Side-chain changes in a minibinder against a VOC family protein

The starting design was a 65-residue minibinder that laid two helices across strands and neighbouring loops of its target, a VOC family protein from Flavobacteriaceae. All structures here were generated by models, and their effects on binding were predicted rather than measured.

Target sequence: MNSLNIGQSLLTIKNKRMKNVINWFNLPSTDFNRAIKFYSEVLEIEMMRMPSPDGFENAFFSNPQNGGVSGSIGSNPQQKPGVEGATIYFDVNGRLDAVLDRVISNGGQIVMSKMNIGEFGTIAMATDTEGNLIGFHSAQ

Starting design: SSREEKMEETLRSIREQYREQVRELIEELRNSTDPEERARIRRILRISKRPVKQILPNVILLYLQ

Structure prediction before any mutation:
Amino acid sequence: MNSLNIGQSLLTIKNKRMKNVINWFNLPSTDFNRAIKFYSEVLEIEMMRMPSPDGFENAFFSNPQNGGVSGSIGSNPQQKPGVEGATIYFDVNGRLDAVLDRVISNGGQIVMSKMNIGEFGTIAMATDTEGNLIGFHSAQ
Amino acid sequence: SSREEKMEETLRSIREQYREQVRELIEELRNSTDPEERARIRRILRISKRPVKQILPNVILLYLQ
Repeated sequence: MNSLNIGQSLLTIKNKRMKNVINWFNLPSTDFNRAIKFYSEVLEIEMMRMPSPDGFENAFFSNPQNGGVSGSIGSNPQQKPGVEGATIYFDVNGRLDAVLDRVISNGGQIVMSKMNIGEFGTIAMATDTEGNLIGFHSAQ
Repeated sequence: SSREEKMEETLRSIREQYREQVRELIEELRNSTDPEERARIRRILRISKRPVKQILPNVILLYLQ
């Protein structure tokens, strides 16, 4: 038996004990349609419009059936876009350069260009069209 | 230990990369005469300082576990 098979078994056991610390996030917007367009183009995803009971427009980043962590873009004016508070890092493994090009071409602004973090990959940070501070991480 | 040395080298590299990015932005600001472009660069410099100081070490610590 080689070490790869043993390592994969141990990883499976750890995954059963561990949960993601986070399972949902919300990002605010002042121009909801502009925000949806930005994230759809930058991440190459189809945002899922999900009307909110509070009367404000809302959309999900991913189908819950895809697994993992998802979130929403909302338009409730009580939550304002900004650079303070928590920062969401999007998982863009293997595609960071293309994502950053699309940030620029879709009205975002890079605030920290690619930074190598050793064996853990590369990160960058930007503001979206609404003024939210966001990050991107690629393991590659 | 060798692991601690690699960690310290990585953190030094991260700090150097950040300083280089800041130097480039300051040089761009120094060379710009367009008030709107100058304002954009100043916003980037202000925005990038706090999150990088707070977030970058925490991201590394998460992946070291």

On the binder's first helix, Thr10, Ile14, Gln17 and Tyr18 covered the target strand from Met115 to Ile117. Gln17 hydrogen-bonded to the backbone of target Asn116, and Gln21 to the backbone of target Ser113 and Lys114 and to the serine's side chain. On the second helix, Arg40, Ile44 and Ile47 lay over the target's Gln109, Val111 and Val83. Further along, Arg50 formed a salt bridge with target Glu84, Pro51 met target Met125, and Tyr63 rested on target Phe120.

The first mutant, S48A, scored below the starting design and was dropped. Serine and alanine alike only grazed target Val111 from the second helix. Binder Gln21 and Ile55 gained contacts with target Met112 and Met125, respectively, so the contacts did not explain the cost of removing the hydroxyl.

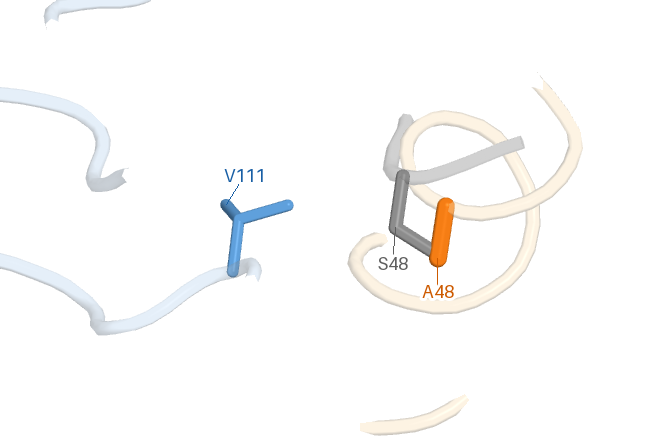
S48A beside target Val111, with the old side chain in gray, the new one in orange and the target in blue. Each close-up shows one of several predicted models, with close polar atoms joined by dashes; the discussion ignores those that don't recur across predictions.

R12A scored about level with the starting design, which remained the running best. Neither side chain at this first-helix position kept contact with the target, which probably explains why losing a long, charged group mattered so little.

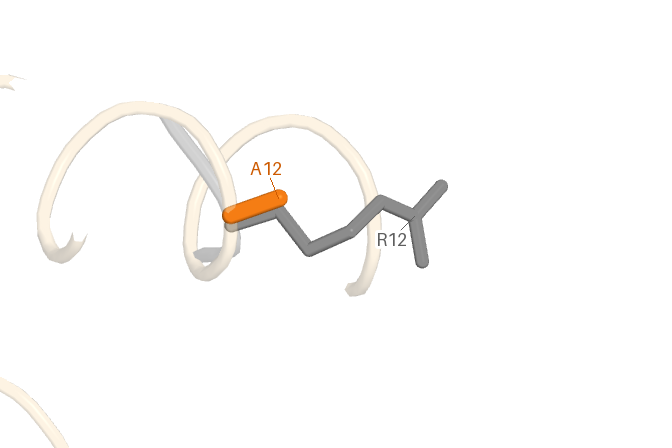
R12A, with no target residue near enough to be drawn.

I47L+P51M+Y63F scored above the running best and took its place. Leu47 covered target Val83 and Val111 as isoleucine had. Met51 kept the contact with target Met125 and also reached Leu133, while Phe63 stayed on target Phe120 and added Glu119. Elsewhere, binder Arg3 formed a salt bridge with Glu119, and Ile55 met target Met112. A flexible methionine may fill this hydrophobic patch better than proline, which also strains a helix, but no replacement was tested alone.

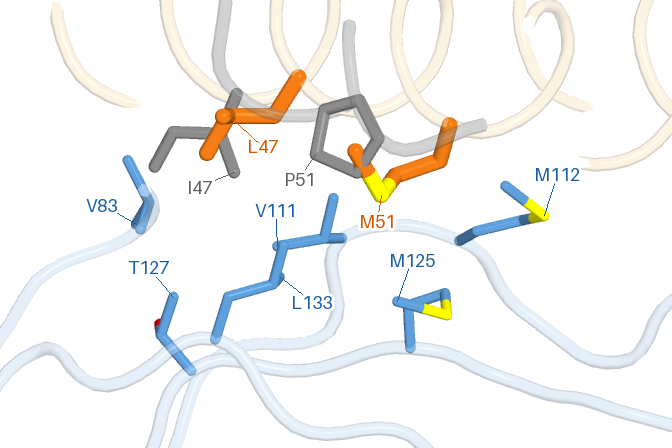
I47L and P51M among target Val83, Val111, Met125 and Leu133.

With L47F, the design scored far below the running best, and Leu47 stayed. The leucine had fitted against target Val83 and Val111, whereas the mutant could not be placed reliably on the target. A rigid aromatic ring may be too bulky for that spot.

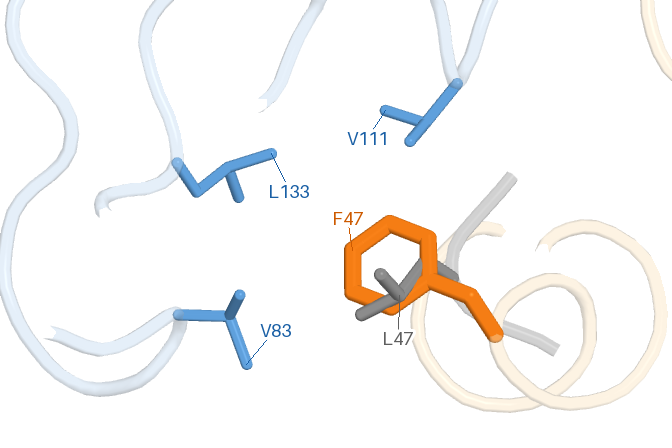
L47F with target Val83, Val111 and Leu133.

Next came K6R+I26R+N58D, which scored above the running best and was carried forward. Lys6 had only brushed target Glu119, but Arg6 formed a salt bridge with it as the bridge from binder Arg3 disappeared. Arginine's broad guanidinium group pairs well with a carboxylate. Positions 26 and 58 had no lasting target contact before or after, although their share in the gain could not be excluded.

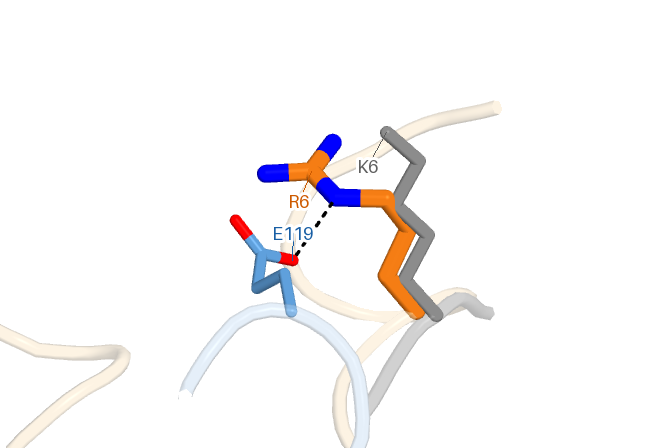
K6R beside target Glu119.

T10Q+V52N+F63Y scored far below the running best and was discarded. Gln10 traded threonine's contact with target Ile117 for contact and a backbone hydrogen bond with Gly118, and Asn52 largely lost valine's contact with target Met112. Tyr63 kept the ring's neighbours and added hydrogen bonds to the target backbone at Ile117 and Glu119. The binder's Arg6 bridge and Ile14 contact with Ile117 were lost. The new hydrogen bonds apparently did not repay these losses.

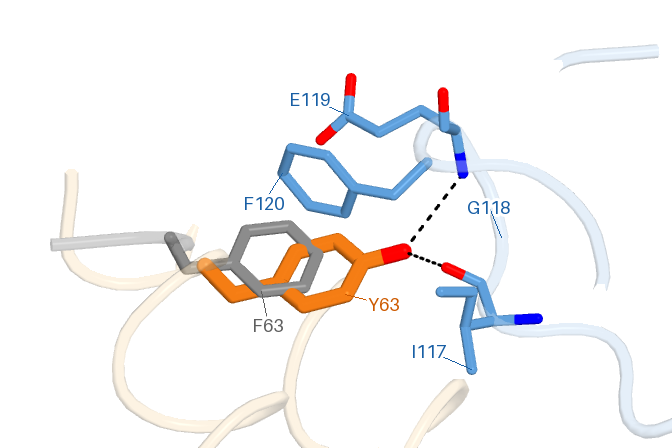
F63Y with target Ile117, Gly118, Glu119 and Phe120.

The mutant R6N+Q17E+F63N also scored far below the running best. The shorter, neutral Asn6 made no salt bridge with target Glu119. Glu17 kept the backbone hydrogen bond to target Asn116 but no longer lay snugly against that residue. Asn63 gave up the ring's contacts with target Glu119 and Phe120 for a backbone hydrogen bond to Ile117. Other contacts shifted too, so the missing ring and bridge were only likely contributors.

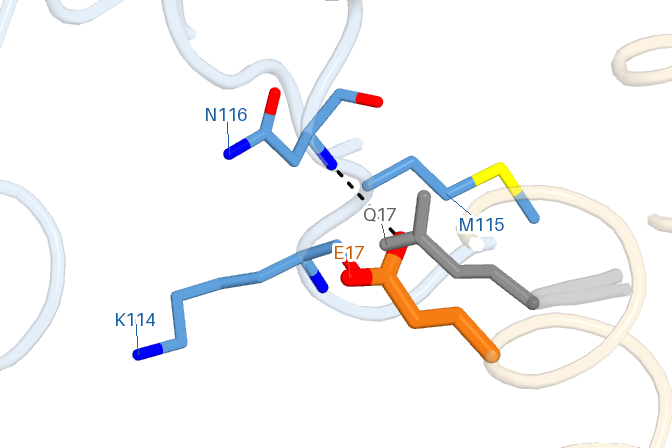
Q17E beside target Lys114, Met115 and Asn116.

Tried again on the newer background, S48A scored far below the running best. Here Ser48 had rested against target Val111, which alanine scarcely reached, and binder Gln21 lost its hydrogen bond to the side chain of target Ser113. Taken together, the two alanine mutants suggested that this serine helped seat the binder.

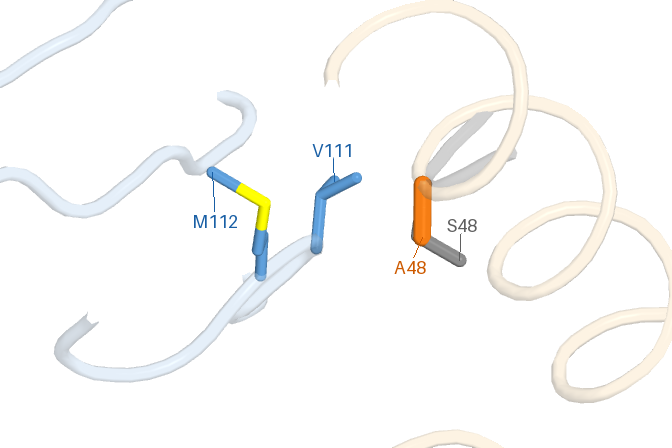
S48A with target Val111 and Met112.

T10Q+L47Q+M51F scored far below the running best and yielded no trustworthy arrangement of the complex. Thr10 had touched target Ile117, Leu47 the two target valines, and Met51 target Met125 and Leu133. Polar amides on greasy surfaces and a stiff ring in place of methionine were all plausible causes.

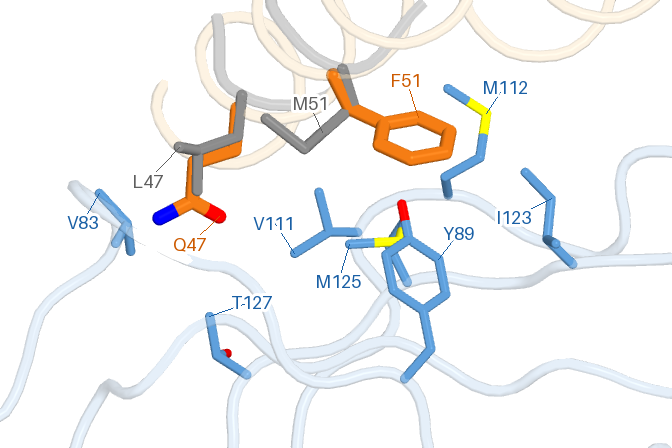
M51F and L47Q among target Val83, Tyr89, Val111, Ile123 and Met125.

V52L scored about the same as the running best, so valine was retained. Val52 had leaned on target Met112, while the larger leucine only skimmed it. Close contact there seemed dispensable, at least with a hydrophobic side chain in place.

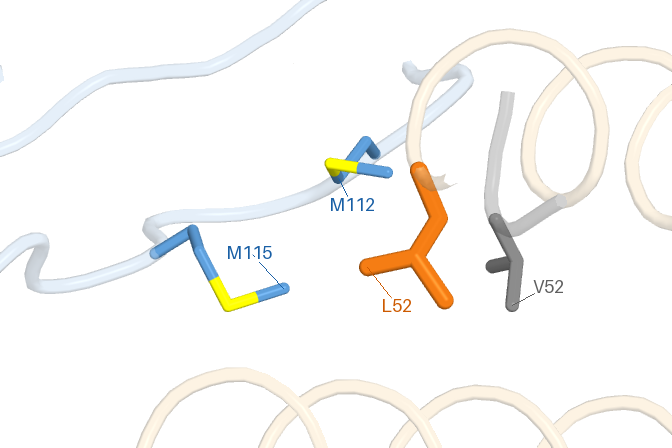
V52L near target Met112 and Met115.

I14E+L47K+F63E scored far below the running best, and its position on the target was uncertain. Ile14 had covered target Met115 and Ile117, Leu47 target Val83 and Val111, and Phe63 target Glu119 and Phe120. Burying charges on these mostly nonpolar surfaces would be costly, and Glu63 might also have repelled Glu119.

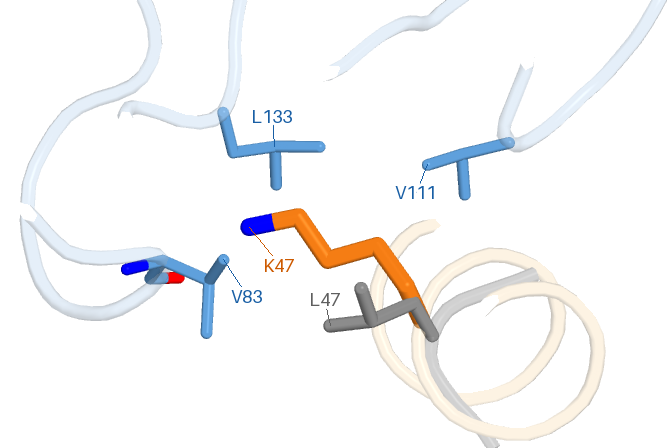
L47K, laid onto the earlier design's pose, with target Val83, Val111 and Leu133.

The single replacement P57Q scored above the running best and succeeded it. Neither residue made steady contact with the target, so the contacts offered no explanation. Proline lacks the backbone amide hydrogen that a helix uses for hydrogen bonding, and glutamine may have steadied the second helix.

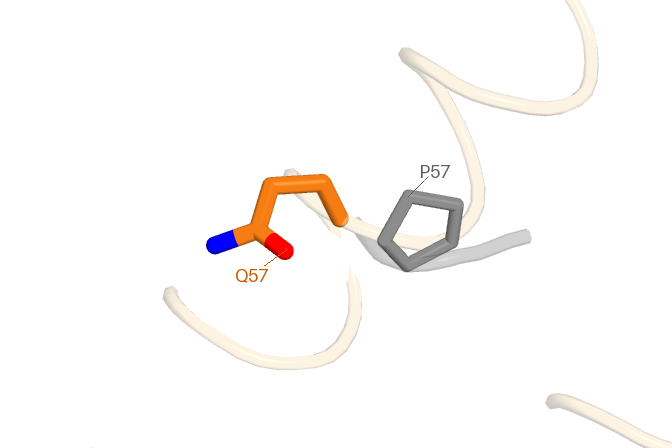
P57Q, with no target residue close enough to appear.

Against this new running best, Q17R+L47M+I55V scored below and was set aside. Arg17 stayed on target Met115 but moved its hydrogen bonding from Asn116 to Ser113 and Lys114, and binder Gln21 lost its own bond to Lys114, perhaps through competition. Met47 kept both target valines and added Thr127, while the shorter Val55 held target Ile123 but lost Met112. The bridge from binder Arg50 to target Glu84 also broke.

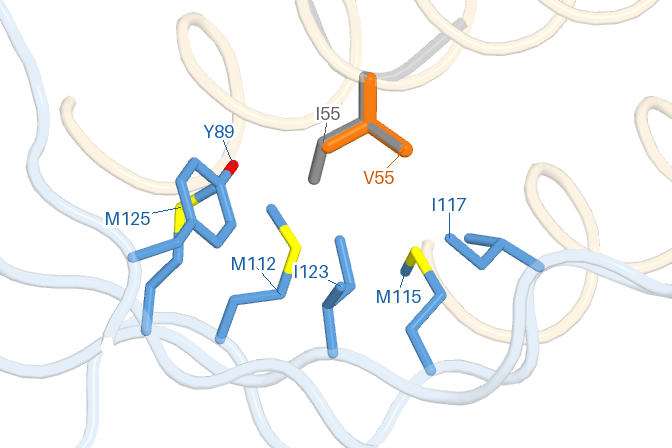
I55V among target Tyr89, Met112, Ile123 and Met125.

R6K+V52M+L62V scored far below the running best. Lys6 failed to keep arginine's bridge to target Glu119. Met52 lay against target Met112 and Met115, where valine had made little contact, and Val62 met target Phe120 as leucine had. However, binder Thr10 and Val59 came off target Ile117, and Phe63 off Glu119, suggesting that this end of the interface had loosened.

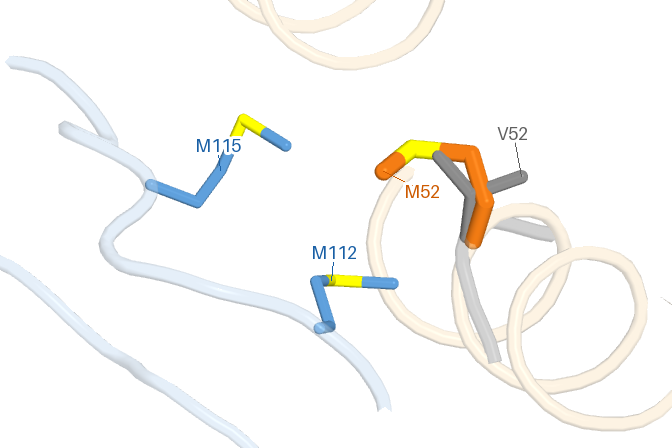
V52M beside target Met112 and Met115.

The combination Q17V+S48V+V59M likewise scored far below the running best. Val17 still touched target Met115 but had no amide to bond with the Asn116 backbone. Val48 pressed closer to target Val111 and Met112, and Met59 reached beyond target Ile117 to Phe120. Meanwhile the binder lost the Arg6 bridge, Ile14's contact with Ile117 and Gln21's close fit against Ser113. Added hydrophobic contact apparently could not compensate.

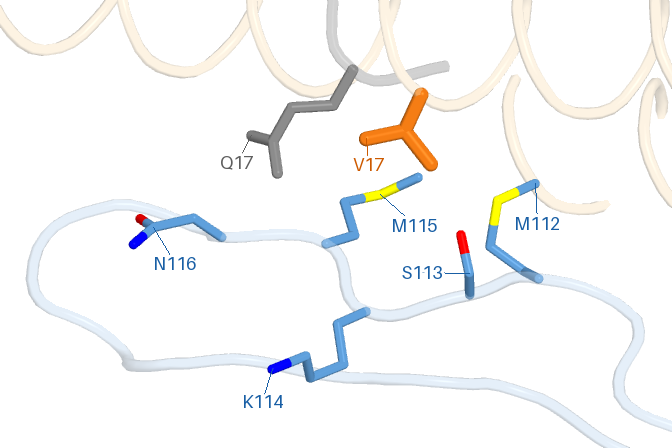
Q17V along the target stretch from Met112 to Asn116.

Q17E+Y18F+Q21R scored far below the running best. Glu17 remained on target Met115 but lost its hold on Asn116, and Phe18, like tyrosine, made only glancing contact. Arg21 lost all of glutamine's hydrogen bonds to target Ser113 and Lys114. A glutamine amide both donates and accepts hydrogen bonds, which probably suited this exposed backbone better than the charged groups did.

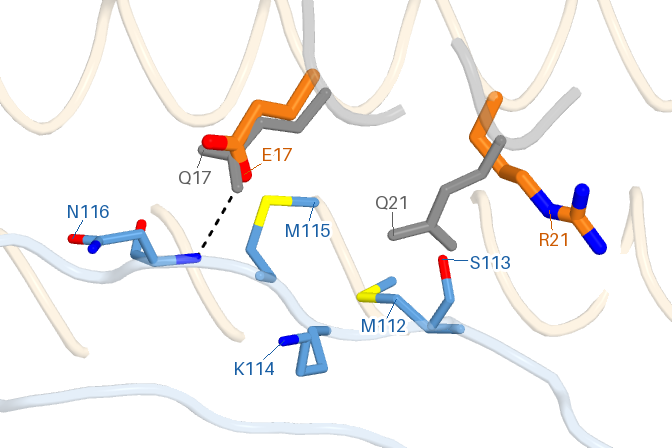
Q21R and Q17E with target Ser113, Lys114, Met115 and Asn116.

The overall best was therefore the design carrying K6R+I26R+I47L+P51M+P57Q+N58D+Y63F. It scored far above the starting design, and its interface was predicted with confidence.

Final design: SSREERMEETLRSIREQYREQVRELREELRNSTDPEERARIRRILRLSKRMVKQILQDVILLFLQ

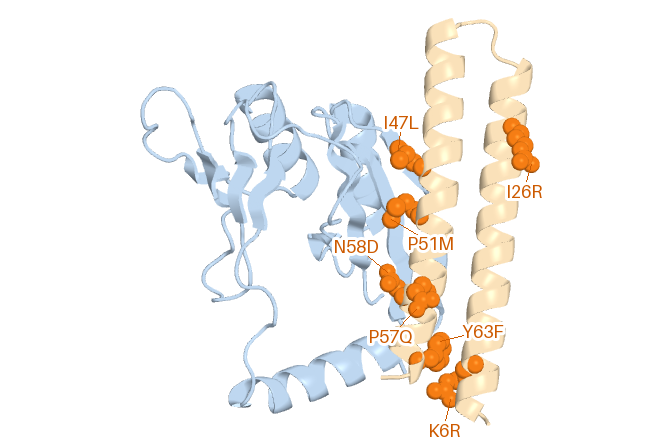
The final complex, with the target in pale blue, the binder in pale orange and the side chains that differ from the start as orange spheres.

The predictions favored a binder that covered the target's hydrophobic strands with well-fitted, mostly nonpolar side chains. Binder Thr10, Ile14 and Val59 gathered around target Ile117, Ile44 and Leu47 around Val111, Met51 on Met125 and Leu133, Ile55 on Met112 and Ile123, and Leu62 and Phe63 on Phe120. The favored polar groups had specific partners: binder Gln17 and Gln21 for the target backbone at Ser113, Lys114 and Asn116, and binder Arg6 and Arg50 for target Glu119 and Glu84.

Single replacements gave the clearest guidance, with the predictions preferring leucine to phenylalanine at binder position 47, serine to alanine at 48, and glutamine to proline at 57. With less certainty about each position, the combined mutants argued against putting charges or amides on the hydrophobic patches, replacing the interface glutamines, or giving up Arg6.